The starting design was a helical minibinder of 77 residues, modelled against a GCN5-related N-acetyltransferase from Geobacteraceae. All structures and binding effects described here were computed, not measured in experiments.

Target sequence: MPYEIRFADSTDVEVLQGIFLESDMDLAGEIEEHIVISRGDSIIGGGMLTQTDQDLFHLIVFAISEHERTHGLGRLLLERLLQQPWAFCRDASMPECSSYRVTTVAKGKSAGFYGKLGFVPCDFSDLAAPFAGQCDDCPEAADCYPVAMNCNCSRMPSGSEGALS

Starting binder sequence: NEEEEFFEELAEEFRETYEELLDQGEPSFGEVLNRALNGLLERVPDDERLRREFRRMMFRNPSRVFRFFRFLWELFQ

Computed backbone of the complex, before any changes:
């Protein structure tokens, strides 16, 4: 069964919101700004990127349905988002770069998953402004142990810039 | 309401921050964003209710905040 990765639409709201709520998350913006991964009509997970600088994206929300979580679909989706953030970020409006960063705030339990995909822990002060302080007022931080994380990514168009290689 | 107050204050802080950073060079979107949002939170007085509501706006609908900020950025270019 082929998987499809696409922008969400209004028919996806209830299912995607339900998936995020399994992880104590919610929709992070307009539904159409989210990405879904689906098999046929079945939505399996999703996420949302926002562009916070010319070479910087933040992954605001990311989840795979609990039923599907151990089948590599989180890795598949996250790899696609990291490889092509301009293509999967609805609000991306600044010119593409060959080197860029993607940041996120992971629950402590999930830091290992992000680590396998190239994220490393970073200071919260390294995040764009609203995310740098997102845990300051959380009385339940002891339950989730949030970790700010950063991935240094690169995108090299094949063949078109061969003069440098 | 508090949401309208947030975006009005954000627009004022953006303008002041952008003009200040322009005097120092050509600022990036991220530099203006970070300084304006941090400055806004620092400028809110010891009103814990208002500060808490501003933080709620920033984190509950961050894409709306960033779309508004991008609108301002493009307007000032």
């Amino acid at each position: 069964m082929p998987y499809e990765i696409r922008f969400a639409d209004s028919t996806d709201v209830e299912v995607l919101q339900g998936i995020f709520l399994e992880s104590d998350m919610d929709l992070a913006g307009e539904i159409e700004e989210h990405i879904v991964i689906s098999r046929g009509d079945s939505i399996i997970g999703g996420g949302m990127l926002t562009q916070t600088d010319q070479d910087l994206f933040h992954l605001i929300v990311f989840a795979i349905s609990e039923h599907e979580r151990t089948h590599g679909l989180g890795r598949l989706l996250l790899e696609r988002l990291l490889q092509q953030p301009w293509a999967f970020c609805r609000d991306a409006s600044m010119p593409e770069c060959s080197s860029y960063r993607v940041t996120t705030v992971a629950k402590g339990k999930s830091a290992g998953f992000y680590g396998k995909l190239g994220f490393v822990p970073c200071d919260f002060s390294d995040l764009a402004a609203p995310f740098a302080g997102q845990c300051d007022d959380c009385p339940e931080a002891a339950d989730c142990y949030p970790v700010a994380m950063n991935c240094n990514c690169s995108r090299m168009p094949s063949g078109s810039e061969g003069a440098l290689s | 309401n508090e949401e309208e107050e947030f975006f009005e204050e954000l627009a004022e802080e953006f303008r002041e921050t952008y003009e200040e950073l322009l005097d120092q060079g050509e600022p990036s979107f991220g530099e203006v964003l970070n300084r304006a949002l941090n400055g806004l939170l620092e400028r809110v007085p010891d009103d814990e209710r208002l500060r808490r509501e501003f933080r709620r706006m920033m984190f509950r609908n961050p894409s709306r905040v960033f779309r508004f900020f991008r609108f301002l950025w493009e307007l000032f270019q």

The binder engaged the target mainly through its second and third helices. Binder Leu37, Met58, Phe59, Pro62 and Phe66 gathered around a helical stretch of the target running from Ala129 to Gln134, while Ser28, Phe29 and Gly30 met a target strand at Thr52 and Asp53. Binder Arg55, Arg67 and Arg70 formed salt bridges with surrounding acidic residues. Each trial was compared with the parent sequence, the best design up to that point.

Trial 1 changed asparagine 38 to arginine, at a second-helix position that grazed target Ala129. The mutation was predicted to diminish binding. No reliable pose emerged, and so faint an original contact did little to explain why.

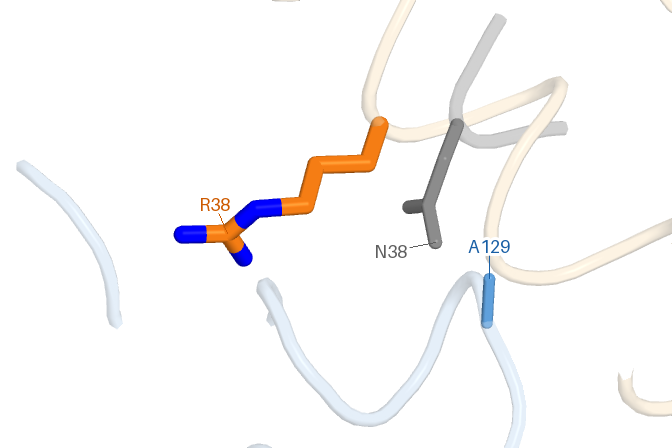
Asparagine 38 to arginine near target Ala129, with the old side chain in gray, the new one in orange and the target in blue. Only one of the repeated predictions is pictured each time, with dashes for its possible hydrogen bonds; a bond that most other predictions lack is treated as absent in the text.

Trial 2 combined leucine 37 to alanine with proline 62 to glutamate. The leucine had rested on target Ala129 and Pro130, and the proline on Phe131. This variant came out behind in the prediction and could not be placed with confidence. Either the loss of nonpolar surface or a charge beside the aromatic ring could have been responsible.

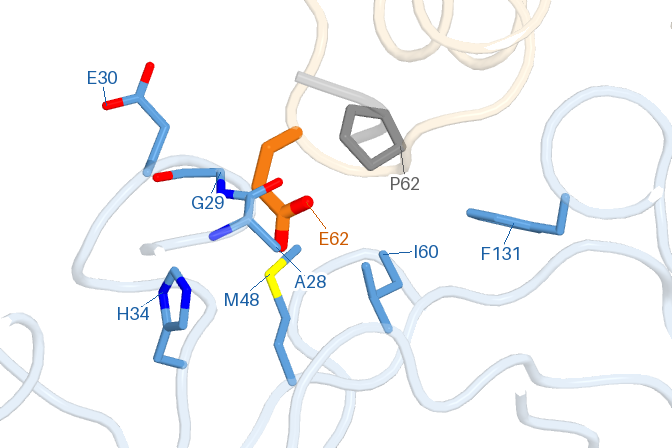
Proline 62 to glutamate, overlaid on the parent pose, with target residues including Glu30, Ile60 and Phe131.

Trial 3 introduced asparagine 34 to phenylalanine, valine 44 to isoleucine and proline 62 to lysine. Asn34 had hydrogen-bonded to the backbone of target Ala129, Pro62 had touched Phe131, and Val44 had no regular partner. The variant was predicted to bind more weakly. Its pose was uncertain, but phenylalanine cannot supply that hydrogen bond, and lysine again put a charge at a nonpolar site.

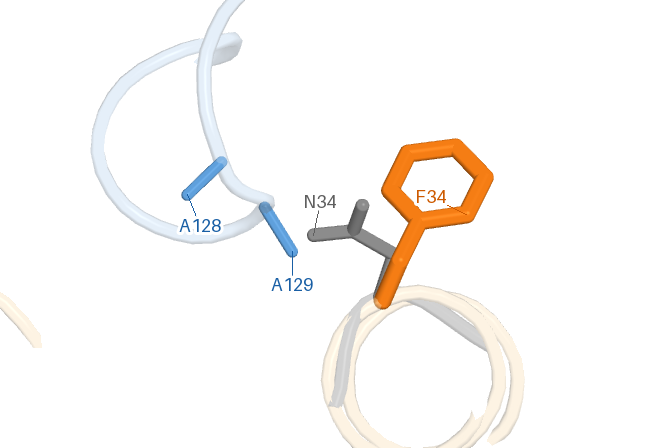
Asparagine 34 to phenylalanine, overlaid on the parent pose, beside target Ala128 and Ala129.

Trial 4 paired asparagine 61 to arginine with proline 62 to glutamate. Asn61 had brushed target Ala28 and Gly29, while its neighbor lay on Phe131. Together they were predicted to destabilize the complex, and no dependable pose resulted. The pattern suggested that position 62 disfavored long, charged side chains, although none was tested alone.

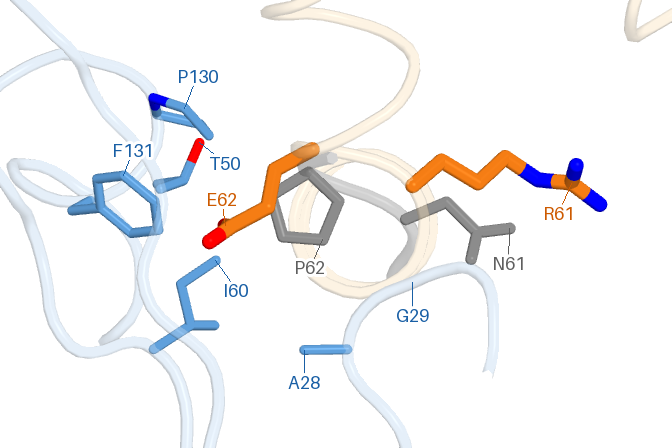
Asparagine 61 to arginine and proline 62 to glutamate near target Ala28, Gly29 and Phe131.

Trial 5 changed glutamate 31 to aspartate, asparagine 34 to tyrosine and methionine 58 to phenylalanine. These residues had, respectively, skimmed target Asp53, bonded to the Ala129 backbone and leaned on Pro130. The set was predicted to impair binding. The placement was unreliable, so crowding by the new rings and loss of the asparagine bond remained only possible causes.

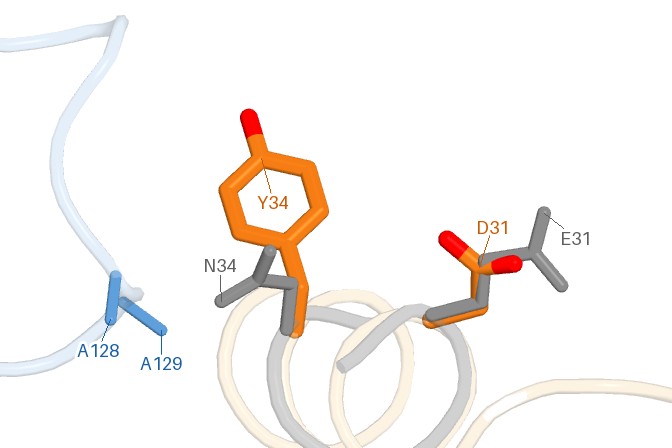
Asparagine 34 to tyrosine and glutamate 31 to aspartate, overlaid on the parent pose, with target Ala128 and Ala129.

Trial 6 changed phenylalanine 69 to methionine, at a third-helix position with no persistent target contact. It was predicted to boost binding greatly, and the variant became the parent sequence. Methionine also stayed clear of the target, so contacts did not explain the gain. A flexible side chain may have let the helix settle more favorably.

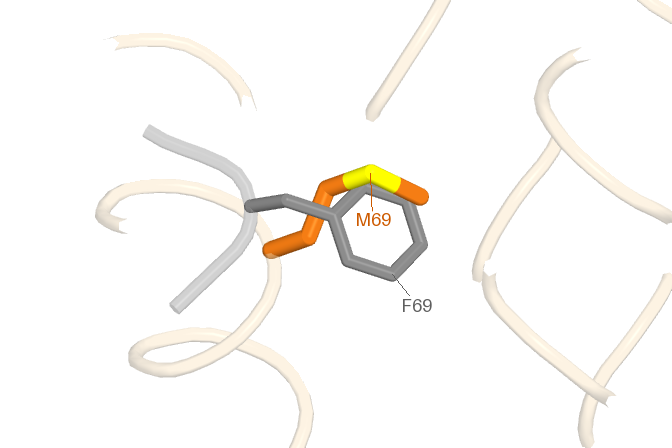
Phenylalanine 69 to methionine, with no target residue near enough to draw.

Trial 7 tested asparagine 34 to glutamine, lengthening the side chain that bonded to the backbone of target Ala129. The variant came out far behind in the prediction, with no trustworthy pose. Because glutamine retains the amide, the hydrogen bond probably depended on asparagine's shorter reach.

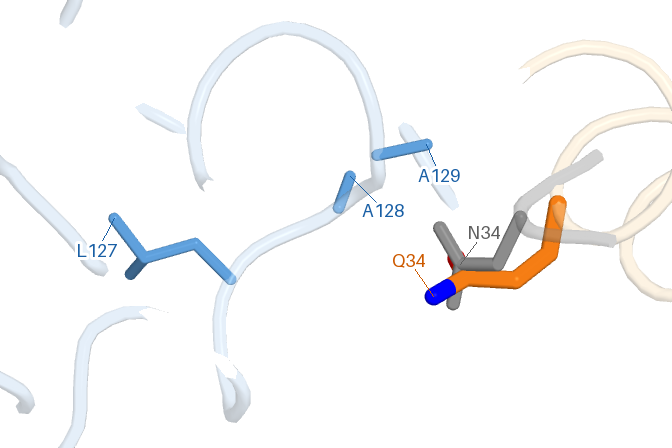
Asparagine 34 to glutamine beside target Leu127, Ala128 and Ala129.

Trial 8 joined asparagine 34 to glutamine, at the same Ala129 contact, with tryptophan 73 to methionine, at a position that did not regularly meet the target. Binding was predicted to be greatly diminished, and the pose was again unresolved. The glutamine alone could account for this, leaving the effect of Met73 unknown.

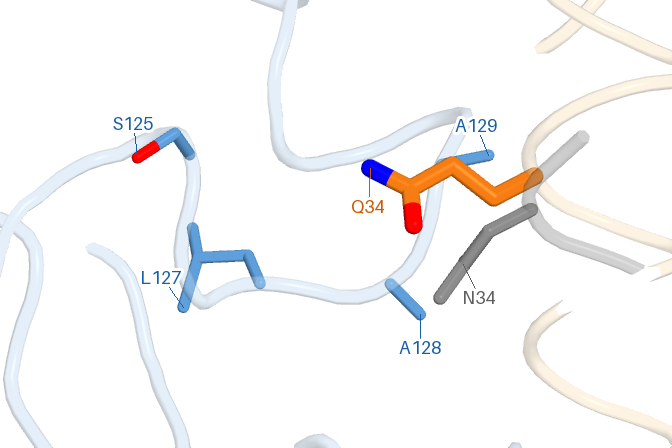
Asparagine 34 to glutamine with target Ser125, Leu127, Ala128 and Ala129.

Trial 9 introduced phenylalanine 59 to leucine, proline 62 to alanine and phenylalanine 71 to glutamine. Phe59 had covered target Pro130, Gly133 and Gln134, Pro62 had touched Ile60 and Phe131, and Phe71 had no lasting contact. The combination was predicted to stabilize the complex, and all three mutations were carried forward. Leu59 lay against Pro130, Phe131 and Gln134, Ala62 kept the Phe131 contact, and Gln71 remained apart. Binder Arg52 also came to rest on target Asp137. Compact nonpolar side chains may have fitted better around Phe131, but no mutation could be credited individually.

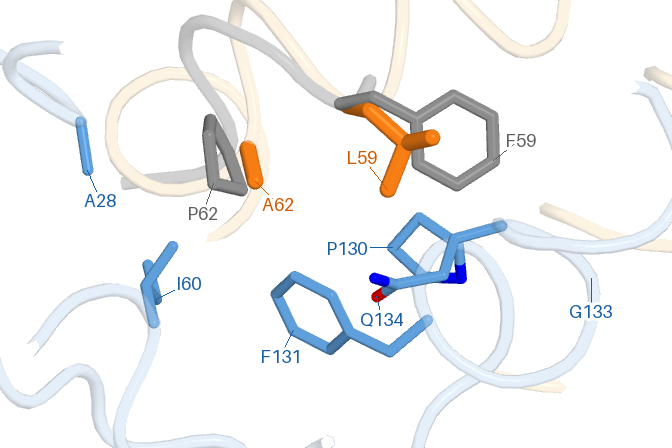
Phenylalanine 59 to leucine and proline 62 to alanine among target Ile60, Pro130, Phe131 and Gln134.

Trial 10 changed leucine 37 to tryptophan, where the leucine sat on target Ala129. This variant was predicted to bind much more weakly. The ring reached both Ala129 and Pro130, and binder Arg55 and Arg60 gained polar contacts with target Gly133 and Asp26. However, the Ser28 hydrogen bond to target Asp53 and the Arg52 contact with Asp137 disappeared, suggesting that the added bulk had shifted the binder.

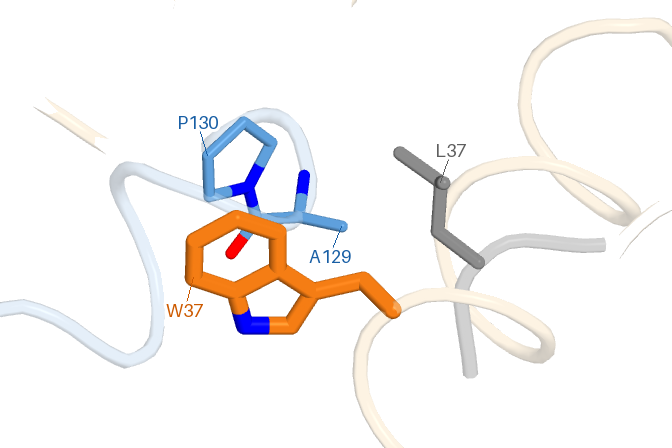
Leucine 37 to tryptophan beside target Ala129 and Pro130.

Trial 11 changed glutamate 74 to leucine, at a position that only just reached target Ser93. Predicted binding was essentially unchanged, and the parent sequence was retained. Leucine found no consistent partner, as might be expected at the edge of the interface.

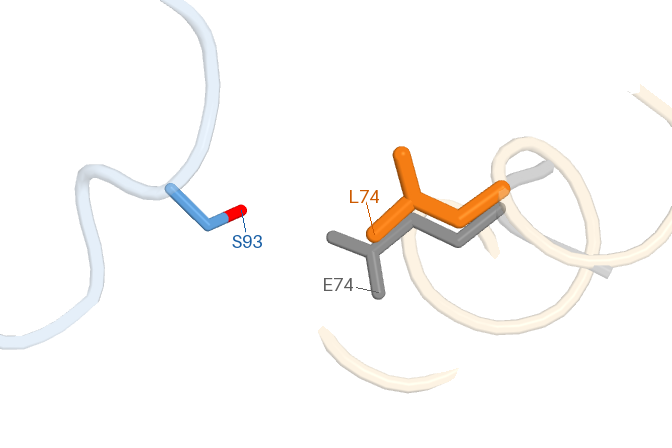
Glutamate 74 to leucine near target Ser93.

Trial 12 changed phenylalanine 66 to glutamine. The ring had spanned target Thr50, Thr52, Pro130 and Phe131. The mutation was predicted to impair binding. Glutamine kept only the Thr50 contact, and a new hydrogen bond from binder Arg70 to target Ser93 apparently did not make up for the lost nonpolar bridge between strand and helix.

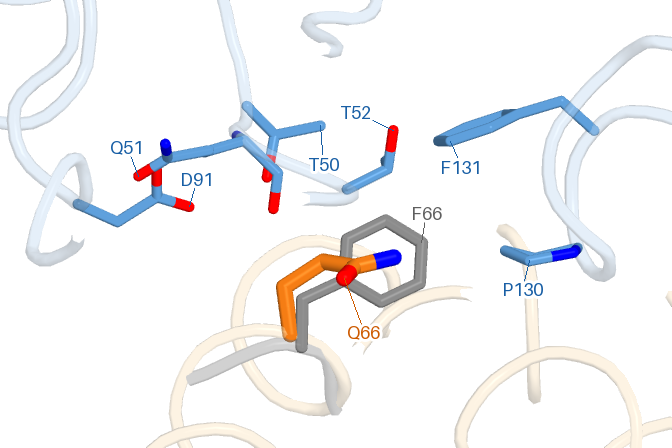
Phenylalanine 66 to glutamine amid target Thr50, Thr52, Pro130 and Phe131.

Trial 13 changed leucine 59 to proline, replacing a side chain nestled against target Pro130, Phe131 and Gln134. It was predicted to destabilize the complex severely. Proline touched only Phe131, and its lack of a backbone amide hydrogen may also have disturbed the third helix.

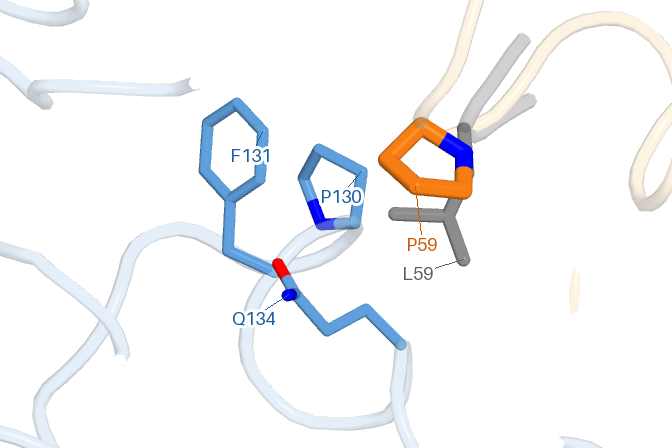
Leucine 59 to proline near target Pro130, Phe131 and Gln134.

Trial 14 combined tyrosine 18 to phenylalanine, arginine 55 to glutamate and phenylalanine 66 to proline. Tyr18 lay outside the interface, Arg55 paired with target Asp137, and Phe66 bridged the target's strand and helix. The prediction put this variant far behind. Phe18 made no contact, Glu55 sat near the like charges of target Asp136 and Asp137, and Pro66 reached only Thr52. Binder Leu59 left Pro130 and Phe131, while Ser63 traded its bond to target Glu33 for contact with Met48. Repulsion and helix distortion were both plausible causes.

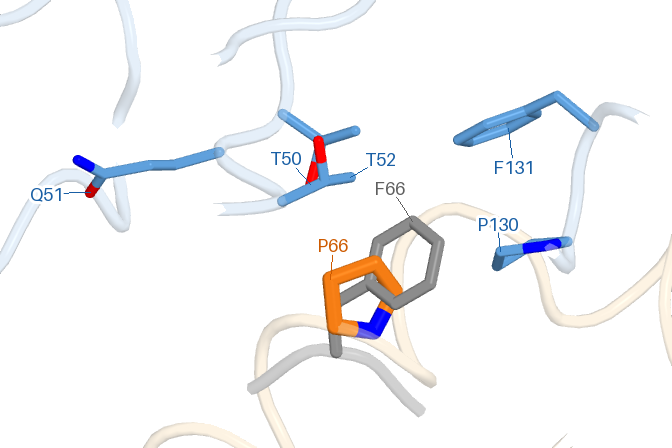
Phenylalanine 66 to proline with target Thr50, Thr52, Pro130 and Phe131.

Trial 15 paired phenylalanine 29 to tyrosine with asparagine 34 to methionine. Phe29 had lain on target Thr52 and Met94, and Asn34 had bonded to Ala129. The pair was predicted to diminish binding sharply. Tyr29 moved onto Asp53, and Met34 touched Ala129 without a hydrogen bond. Binder Ser28 lost its bond to Asp53, and Phe66 exchanged Thr50 for Ala128. The loss of hydrogen bonds and of the Met94 packing probably contributed.

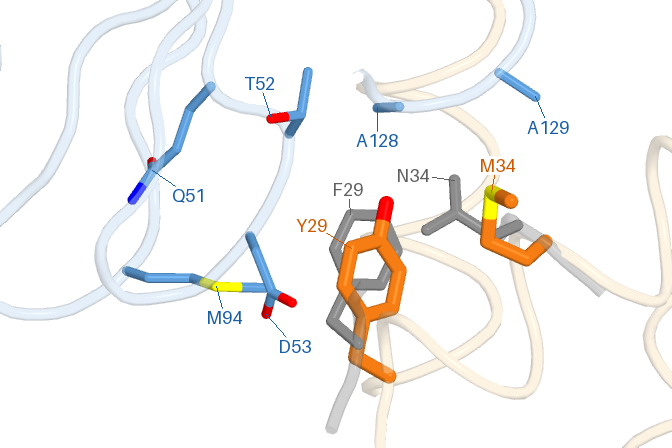
Phenylalanine 29 to tyrosine and asparagine 34 to methionine with target Thr52, Asp53, Met94 and Ala129.

Trial 16 changed phenylalanine 29 to threonine, leucine 37 to glutamine and arginine 51 to glutamate. Phe29 had contacted target Thr52 and Met94, Leu37 had met Ala129, and Arg51 had no steady partner. Weaker binding was predicted. Thr29 merely grazed Asp53 and Met94, Gln37 lay on Ala129 and Pro130, and Glu51 stayed unengaged. Binder Phe66 also left Thr50. Reduced nonpolar packing was a likely cause, though the mutations were not separated.

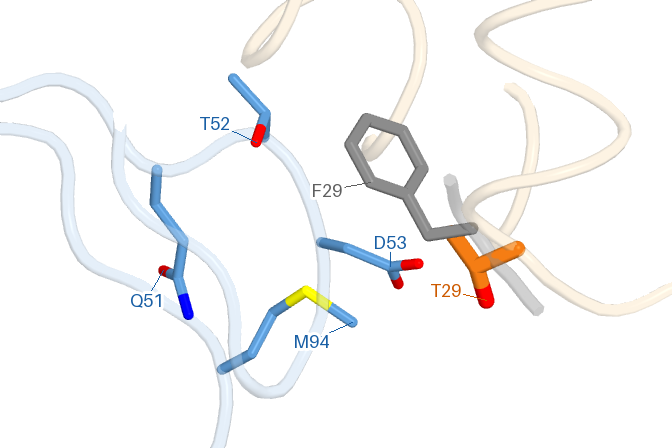
Phenylalanine 29 to threonine near target Thr52, Asp53 and Met94.

Trial 17 combined proline 27 to leucine, in the loop before the second helix, with valine 65 to leucine, in the third. Neither residue had consistently touched the target. The variant was predicted to bind more tightly and became the parent sequence. Neither leucine reached the target, but binder Phe66 exchanged Thr50 for Ala128, and Arg70 gained a hydrogen bond to Ser93. Both shifts had also appeared in weaker variants, so they did not explain the gain, which may have come from packing within the binder.

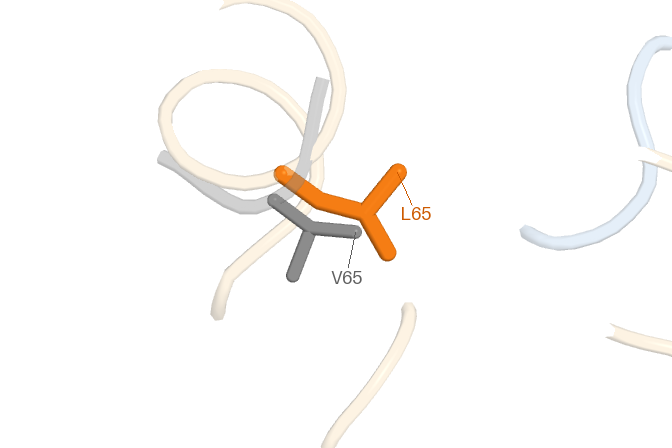
Valine 65 to leucine, with no target residue within drawing range.

That variant was the best overall. It carried Leu27, Leu59, Ala62, Leu65, Met69 and Gln71, had a confidently modelled interface, and came out far ahead of the starting design in the prediction.

Final binder sequence: NEEEEFFEELAEEFRETYEELLDQGELSFGEVLNRALNGLLERVPDDERLRREFRRMMLRNASRLFRFMRQLWELFQ

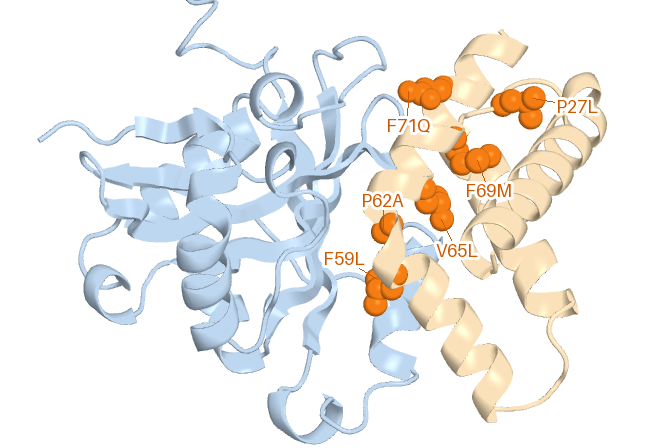
The final complex, with the target in pale blue, the binder in pale orange and the mutated side chains as orange spheres.

Overall, the predictions favored a closely fitted nonpolar surface around target Pro130 and Phe131. The binder supplied it with Leu37, Met58, Leu59, a small Ala62 and an aromatic Phe66 that also reached Thr52, while Phe29 covered Thr52 and Met94. Position 34 favored asparagine, bonded to the Ala129 backbone, over every replacement tried. The other polar contacts retained were Ser28 and the backbone of residues 29 and 30 with target Asp53, Arg55 with Asp137, Ser63 and Arg67 with Glu33, and Arg70 with Gln51, Asp91 and Ser93.

The predictions disfavored tryptophan at 37, proline at 59 and glutamine at 66. Evidence from combined mutations also argued against charge at 62, an acid at 55, proline at 66, alanine or glutamine at 37, and tyrosine or threonine at 29. Positions just off the interface mattered as well, with predicted binding favoring methionine at 69 and the pair of leucines at 27 and 65.